# Mutating a minibinder against a HicB-like antitoxin

The starting design was a 63-residue minibinder that could not be placed on its target with any confidence. That target was a protein containing a HicB-like antitoxin domain, and the sequence used may cover only one domain of it. All structures and outcomes described here were predicted by computation, and none was measured.

Target sequence: MLSIYPAIFYKEDDGRYSVLFPDFDVATCGNDLNDAMNMAVECLALQLVGLKRDGDPFPVSSPVDTVDPVAYAEELGAGKPSDYFVNLISVDADEYAKLHFNKSVRKNLTIPVWLNEKALAQGINFSQVLQEALLERLGG

Starting design: MEKIEARVKISRKDGKIEISADEDGELLFIVETSAKSVLDMIREARDVIKEKGLKFSAKIELE

Predicted complex (target, then binder):
């Protein structure tokens, strides 16, 4: 089930973004807009998984039209922000955790000797390559 | 590069940024900052984590 919370994006002079969730008092940041969106989704998922693990209730999501980025930044001592917006961030925290936070499973595999030797010589991380290939096949 | 995820706490009162190992919560180091805003502290925390070669946690806890 999707969880939806507003997040405030403050664009900085160097093109980076600070992302803050007023319902959780947590933050993250990104090097550009796409990175900031990815970090926001991960930040929300991490917060929700932690609350669920601890048996704590999820906070009530603030209506987006009640979020005031200027007032919020001033409360944090940041002064008056000049470039900002509010976006709704949604994630299925359980599904996200299965893909990104779940414990690993050991798999025994057989590959040709010549391939194994080449991969070892290059310092290839077999588990990482396998995960990336599977995610690509599954549509990410 | 080290793959230890870092957990960050920002304390406005003390002007301190605490960086801990995410896995066991062990305090790694404290950065004293002259930054006056939480937004500047968030930027500084990310820069310090990047310089130290740590994997940035997606979550920065605000005090």

Each mutant was compared with the parent sequence, meaning the best design up to that point. All mutations were in the binder.

## The helix and the loop before strand 4

K59F scored far above the starting design and became the parent sequence. The binder now took a defined position, with F59 reaching from a loop to the target's V26, L46 and Q47. This largely nonpolar patch probably suited an aromatic ring better than lysine, whose charge is costly to bury.

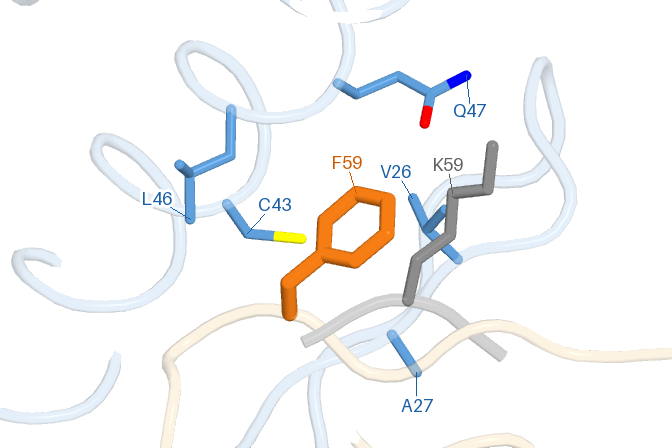
K59F beside target V26, L46 and Q47, with the old side chain in gray, the new one in orange and target residues in blue. Throughout, dashed lines are the polar contacts of just the one model drawn; the text counts only contacts that most of the models share.

R46G, in the helix, was predicted to impair binding severely and was dropped. The arginine had rested against target R16 and C29, despite sharing a positive charge with R16, and the mutant had no reliable placement. Any relief from repulsion was probably outweighed by the lost packing and by glycine's tendency to loosen helices.

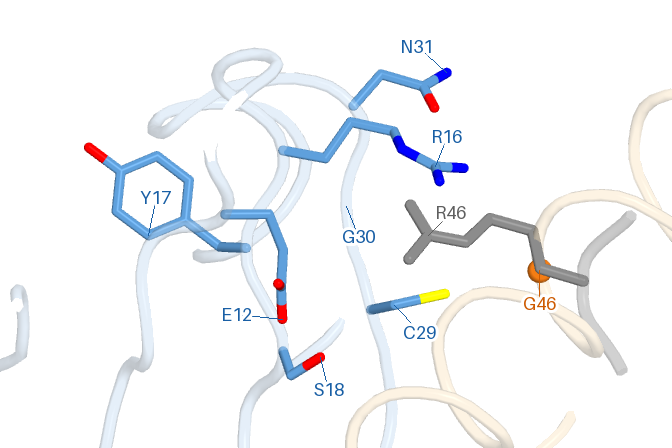
R46G with target E12, R16, C29 and G30.

Back in the loop, A58Q scored far below the parent sequence. A58 had fitted against target M39, E42 and C43 while its backbone hydrogen-bonded to T28. Glutamine traded all of this for a contact with target L46, and a new contact between binder F56 and target T28 did not compensate. The site appeared too tight for a long side chain.

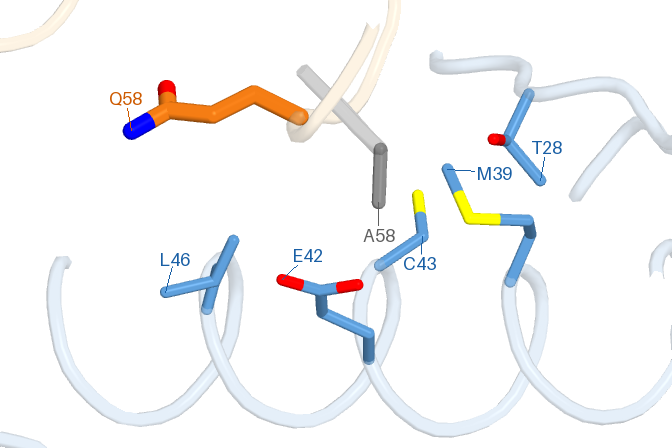
A58Q among target T28, M39, E42, C43 and L46.

The helix mutation D47A was predicted to impair binding sharply. It removed a salt bridge to target R16, and alanine made no consistent contact in its place. Elsewhere, binder R46 gained a hydrogen bond to the backbone of target Y17, while binder I42 lost touch with target L20. The charge pair may therefore have helped to position the helix.

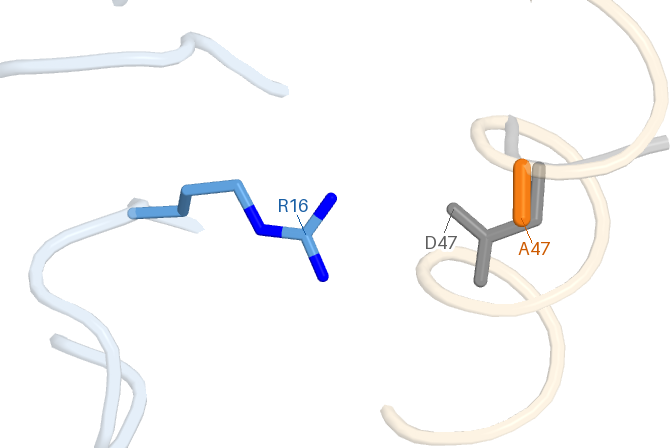
D47A and target R16.

I42Y, also in the helix, scored far below the parent sequence. Isoleucine had lain against target L20 and C29, whereas the tyrosine mutant could not be placed with confidence. A larger ring with a polar tip was probably hard to accommodate on this hydrophobic surface.

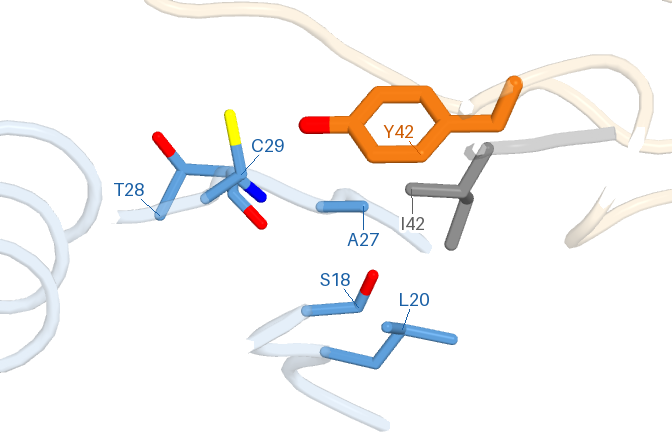
I42Y near target S18, L20 and C29.

For A58L, the prediction was greatly impaired binding. Alanine's backbone bond to target T28 and its fit against M39, E42 and C43 gave way to an uncertain arrangement of the complex. Since nonpolar leucine and polar glutamine both fared badly, size seemed the likelier problem.

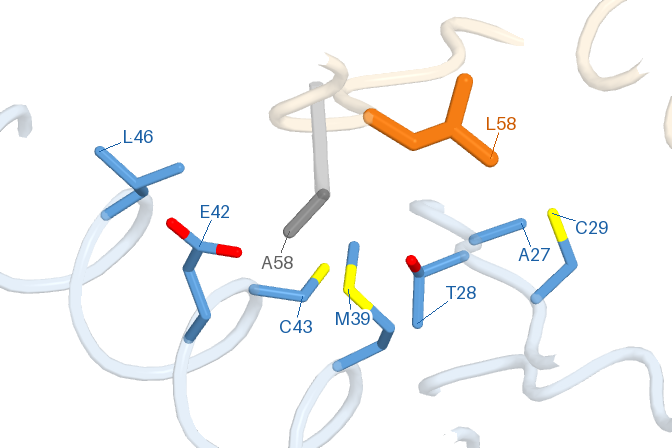
A58L with target T28, M39, E42 and C43.

## The R12 loop and strand 4

R12E scored far below the parent sequence. From its loop, the arginine had hydrogen-bonded to the backbone of target E75 and L76 and leaned on L76. With glutamate, no dependable binding mode emerged. A carboxylate cannot donate hydrogen bonds to backbone carbonyls, and it may also have been repelled by E75.

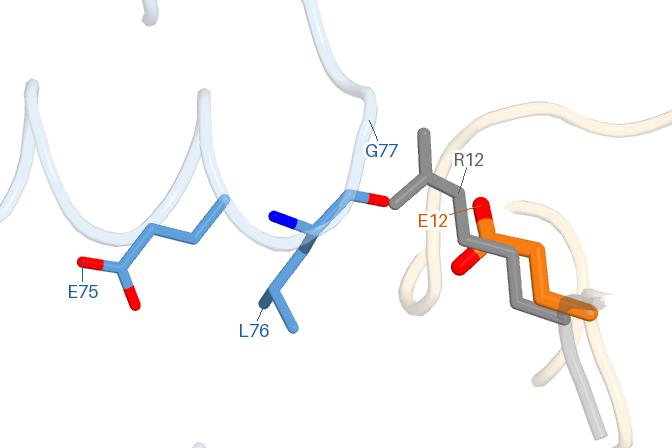
R12E laid onto the parent's pose, with target E75, L76 and G77.

In strand 4, L62N was predicted to impair binding heavily. L62 had formed a backbone-to-backbone hydrogen bond with target D25 and packed against D25, V26 and A27, but the mutant's position was unresolved. Asparagine offers the same backbone groups, so the pairing likely needed support from a nonpolar side chain.

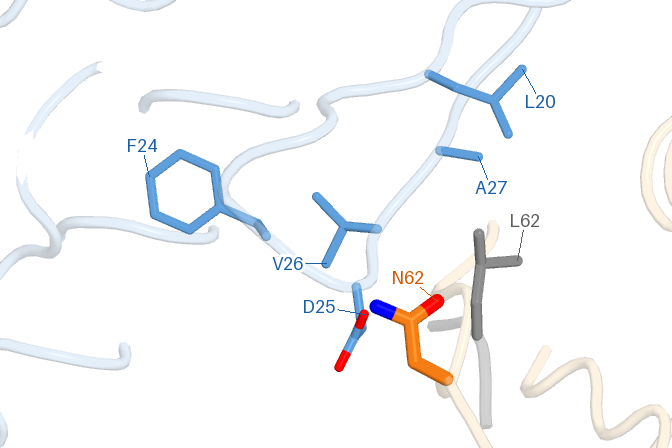
L62N superimposed on the parent's pose, beside target D25, V26 and A27.

I60V, in the same strand, scored far below the parent sequence. Isoleucine had paired its backbone with target A27 and contacted both A27 and T28. Valine is just one carbon smaller, yet the binder no longer docked convincingly. Close packing may have mattered here, although the contacts did not explain so large an effect.

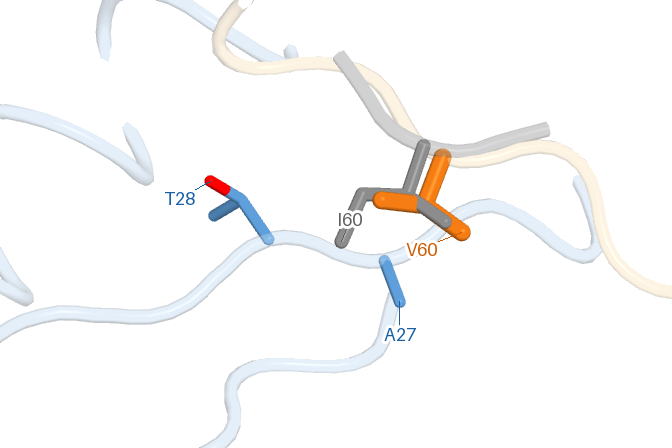
I60V next to target A27 and T28.

## Across the loop, helix and strand

F56L was predicted to improve binding greatly, and it joined K59F in the parent sequence. In the loop before strand 4, phenylalanine had pressed against target C29 and M39, which leucine only grazed. These contacts did not account for the gain. Possibly the smaller side chain let neighbouring parts of the binder settle more comfortably.

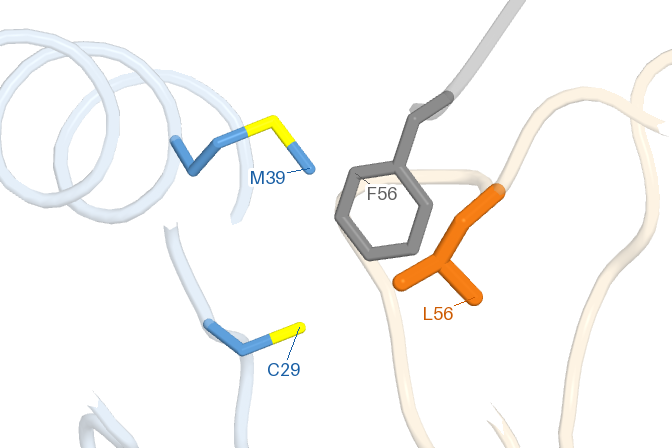
F56L with target C29 and M39.

Against this new parent sequence, R43P was predicted to impair binding severely. R43 had rested on target E12, and the mutant lacked a well-defined position. Proline has no backbone amide hydrogen and tends to kink helices, so the damage probably extended to the neighbouring helix residues.

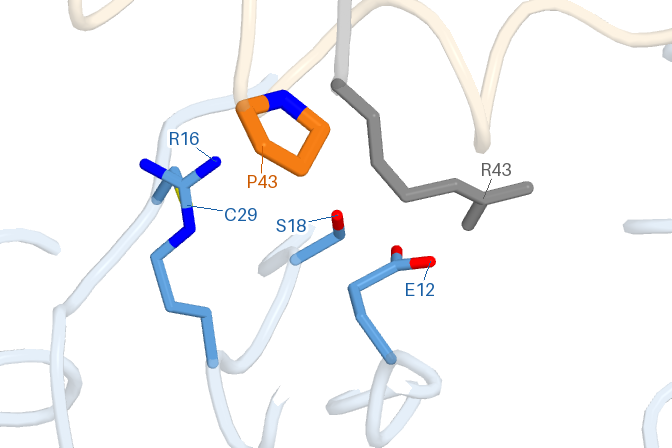
R43P near target E12, R16, S18 and C29.

F59I scored below the parent sequence. Isoleucine kept the contacts with target V26, L46 and Q47 and even added C43. Touching more residues did not mean a better fit: the broad, flat ring may have covered this patch more effectively than a branched chain. Phenylalanine was retained.

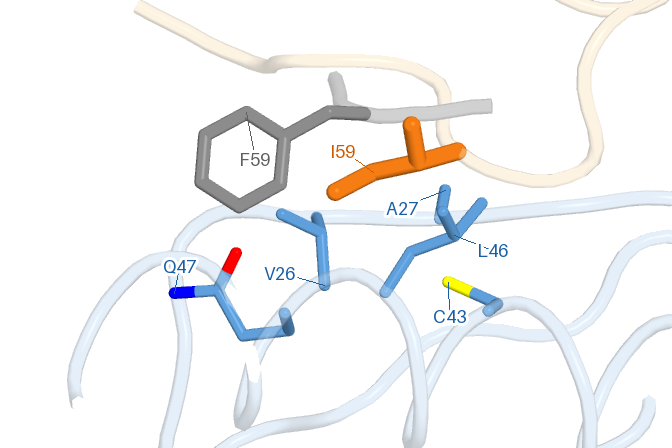
F59I among target V26, C43, L46 and Q47.

With L62K, the design scored far below the parent sequence. Leucine had paired with the backbone of target D25 and lain along D25, V26 and A27, while the lysine mutant could not be reliably positioned. Together with L62N, this suggested a need for hydrophobic packing that a positive charge could not replace, even beside the acidic D25.

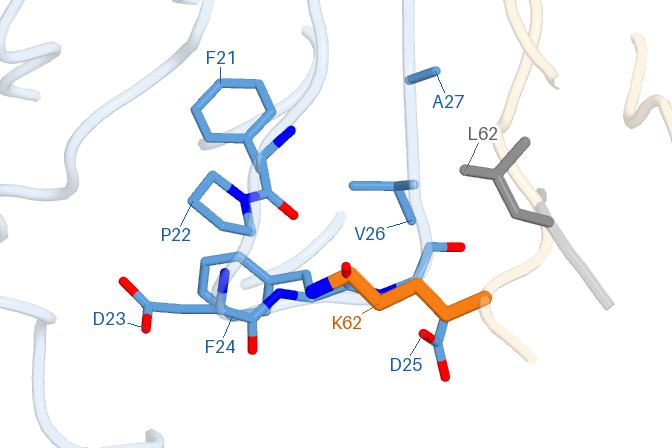
L62K laid onto the parent's pose, with target D23, F24, D25, V26 and A27.

A58S was predicted to impair binding. Serine preserved the backbone bond to target T28 and the packing against M39 and E42, and it added a hydrogen bond to E42, but the contact with C43 disappeared. The setback was milder than glutamine or leucine had caused in the earlier parent, consistent with a cramped site that preferred a small, nonpolar group.

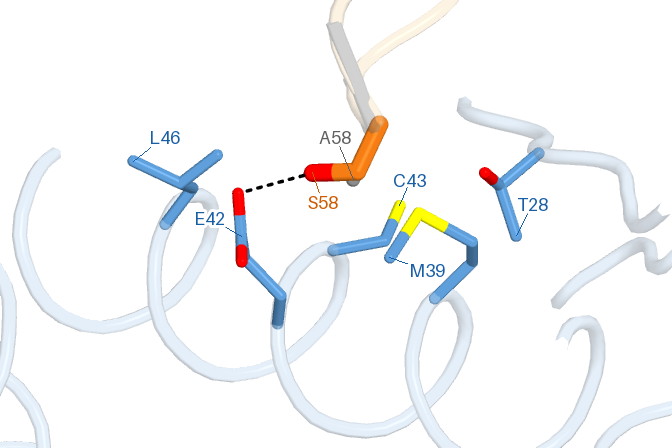
A58S beside target T28, M39, E42 and C43.

## The start of the helix

V38L scored far below the parent sequence. Both residues packed against target L76 and made a backbone-to-backbone hydrogen bond with it, so the local contacts offered no explanation. Further along the helix, however, binder I42 lost its contact with target C29, hinting that the larger leucine had shifted the helix.

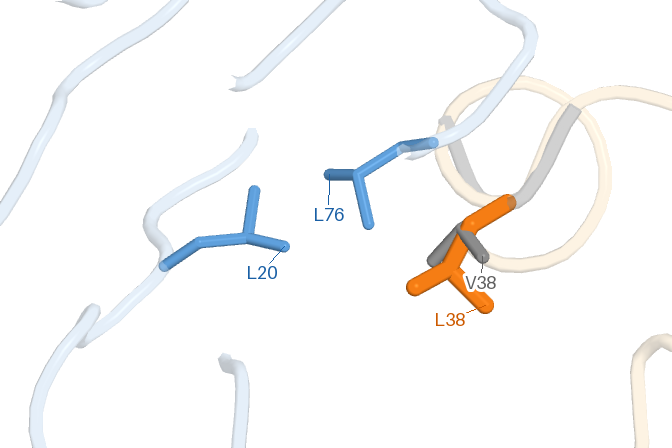
V38L with target L20 and L76.

S37V, in the loop just before the helix, was predicted to impair binding greatly. Serine had sat against target G77 and A78, and with valine the binder's placement became uncertain. Serine often caps the beginning of a helix, so valine may have removed such a cap or crowded the target's loop.

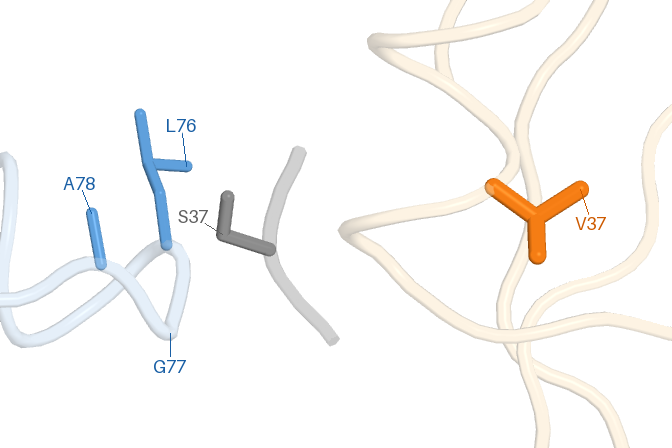
S37V superimposed on the parent's pose, near target L76, G77 and A78.

## The whole interface

The best design carried K59F and F56L. It scored far above the starting design, and its interface was predicted with confidence.

Final design: MEKIEARVKISRKDGKIEISADEDGELLFIVETSAKSVLDMIREARDVIKEKGLKLSAFIELE

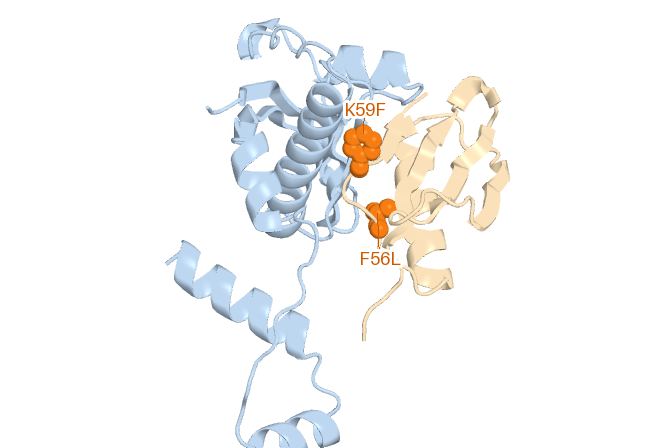
The final complex, with the target in pale blue, the binder in pale orange and the side chains changed by F56L and K59F as orange spheres.

The predictions favored a binder that ran a loop and a strand along target D25 to T28, supporting backbone hydrogen bonds with well-fitted nonpolar side chains. Binder position 59 did best with phenylalanine against target V26, L46 and Q47, position 58 with a small alanine against M39, E42 and C43, and position 56 with leucine in place of a ring. In strand 4, isoleucine was preferred at 60 and leucine at 62.

The helix supplied the other main surface. Binder V38 held target L76, I42 lay on C29, and L39, which was never mutated, contacted Y10, L20 and A78. Binder R43 rested on target E12, while R46 and D47 formed salt bridges with target E12 and R16, respectively. Along target E75 to A78, the predictions favored a hydrogen-bond-donating arginine at binder position 12 and a small serine at 37.

For predicted binding, the things to avoid were extra bulk at 37, 38, 42 or 58, a shorter side chain at 60, polar or charged residues at 58, 59 or 62, a reversed charge at 12, loss of the acid at 47, and glycine or proline within the helix.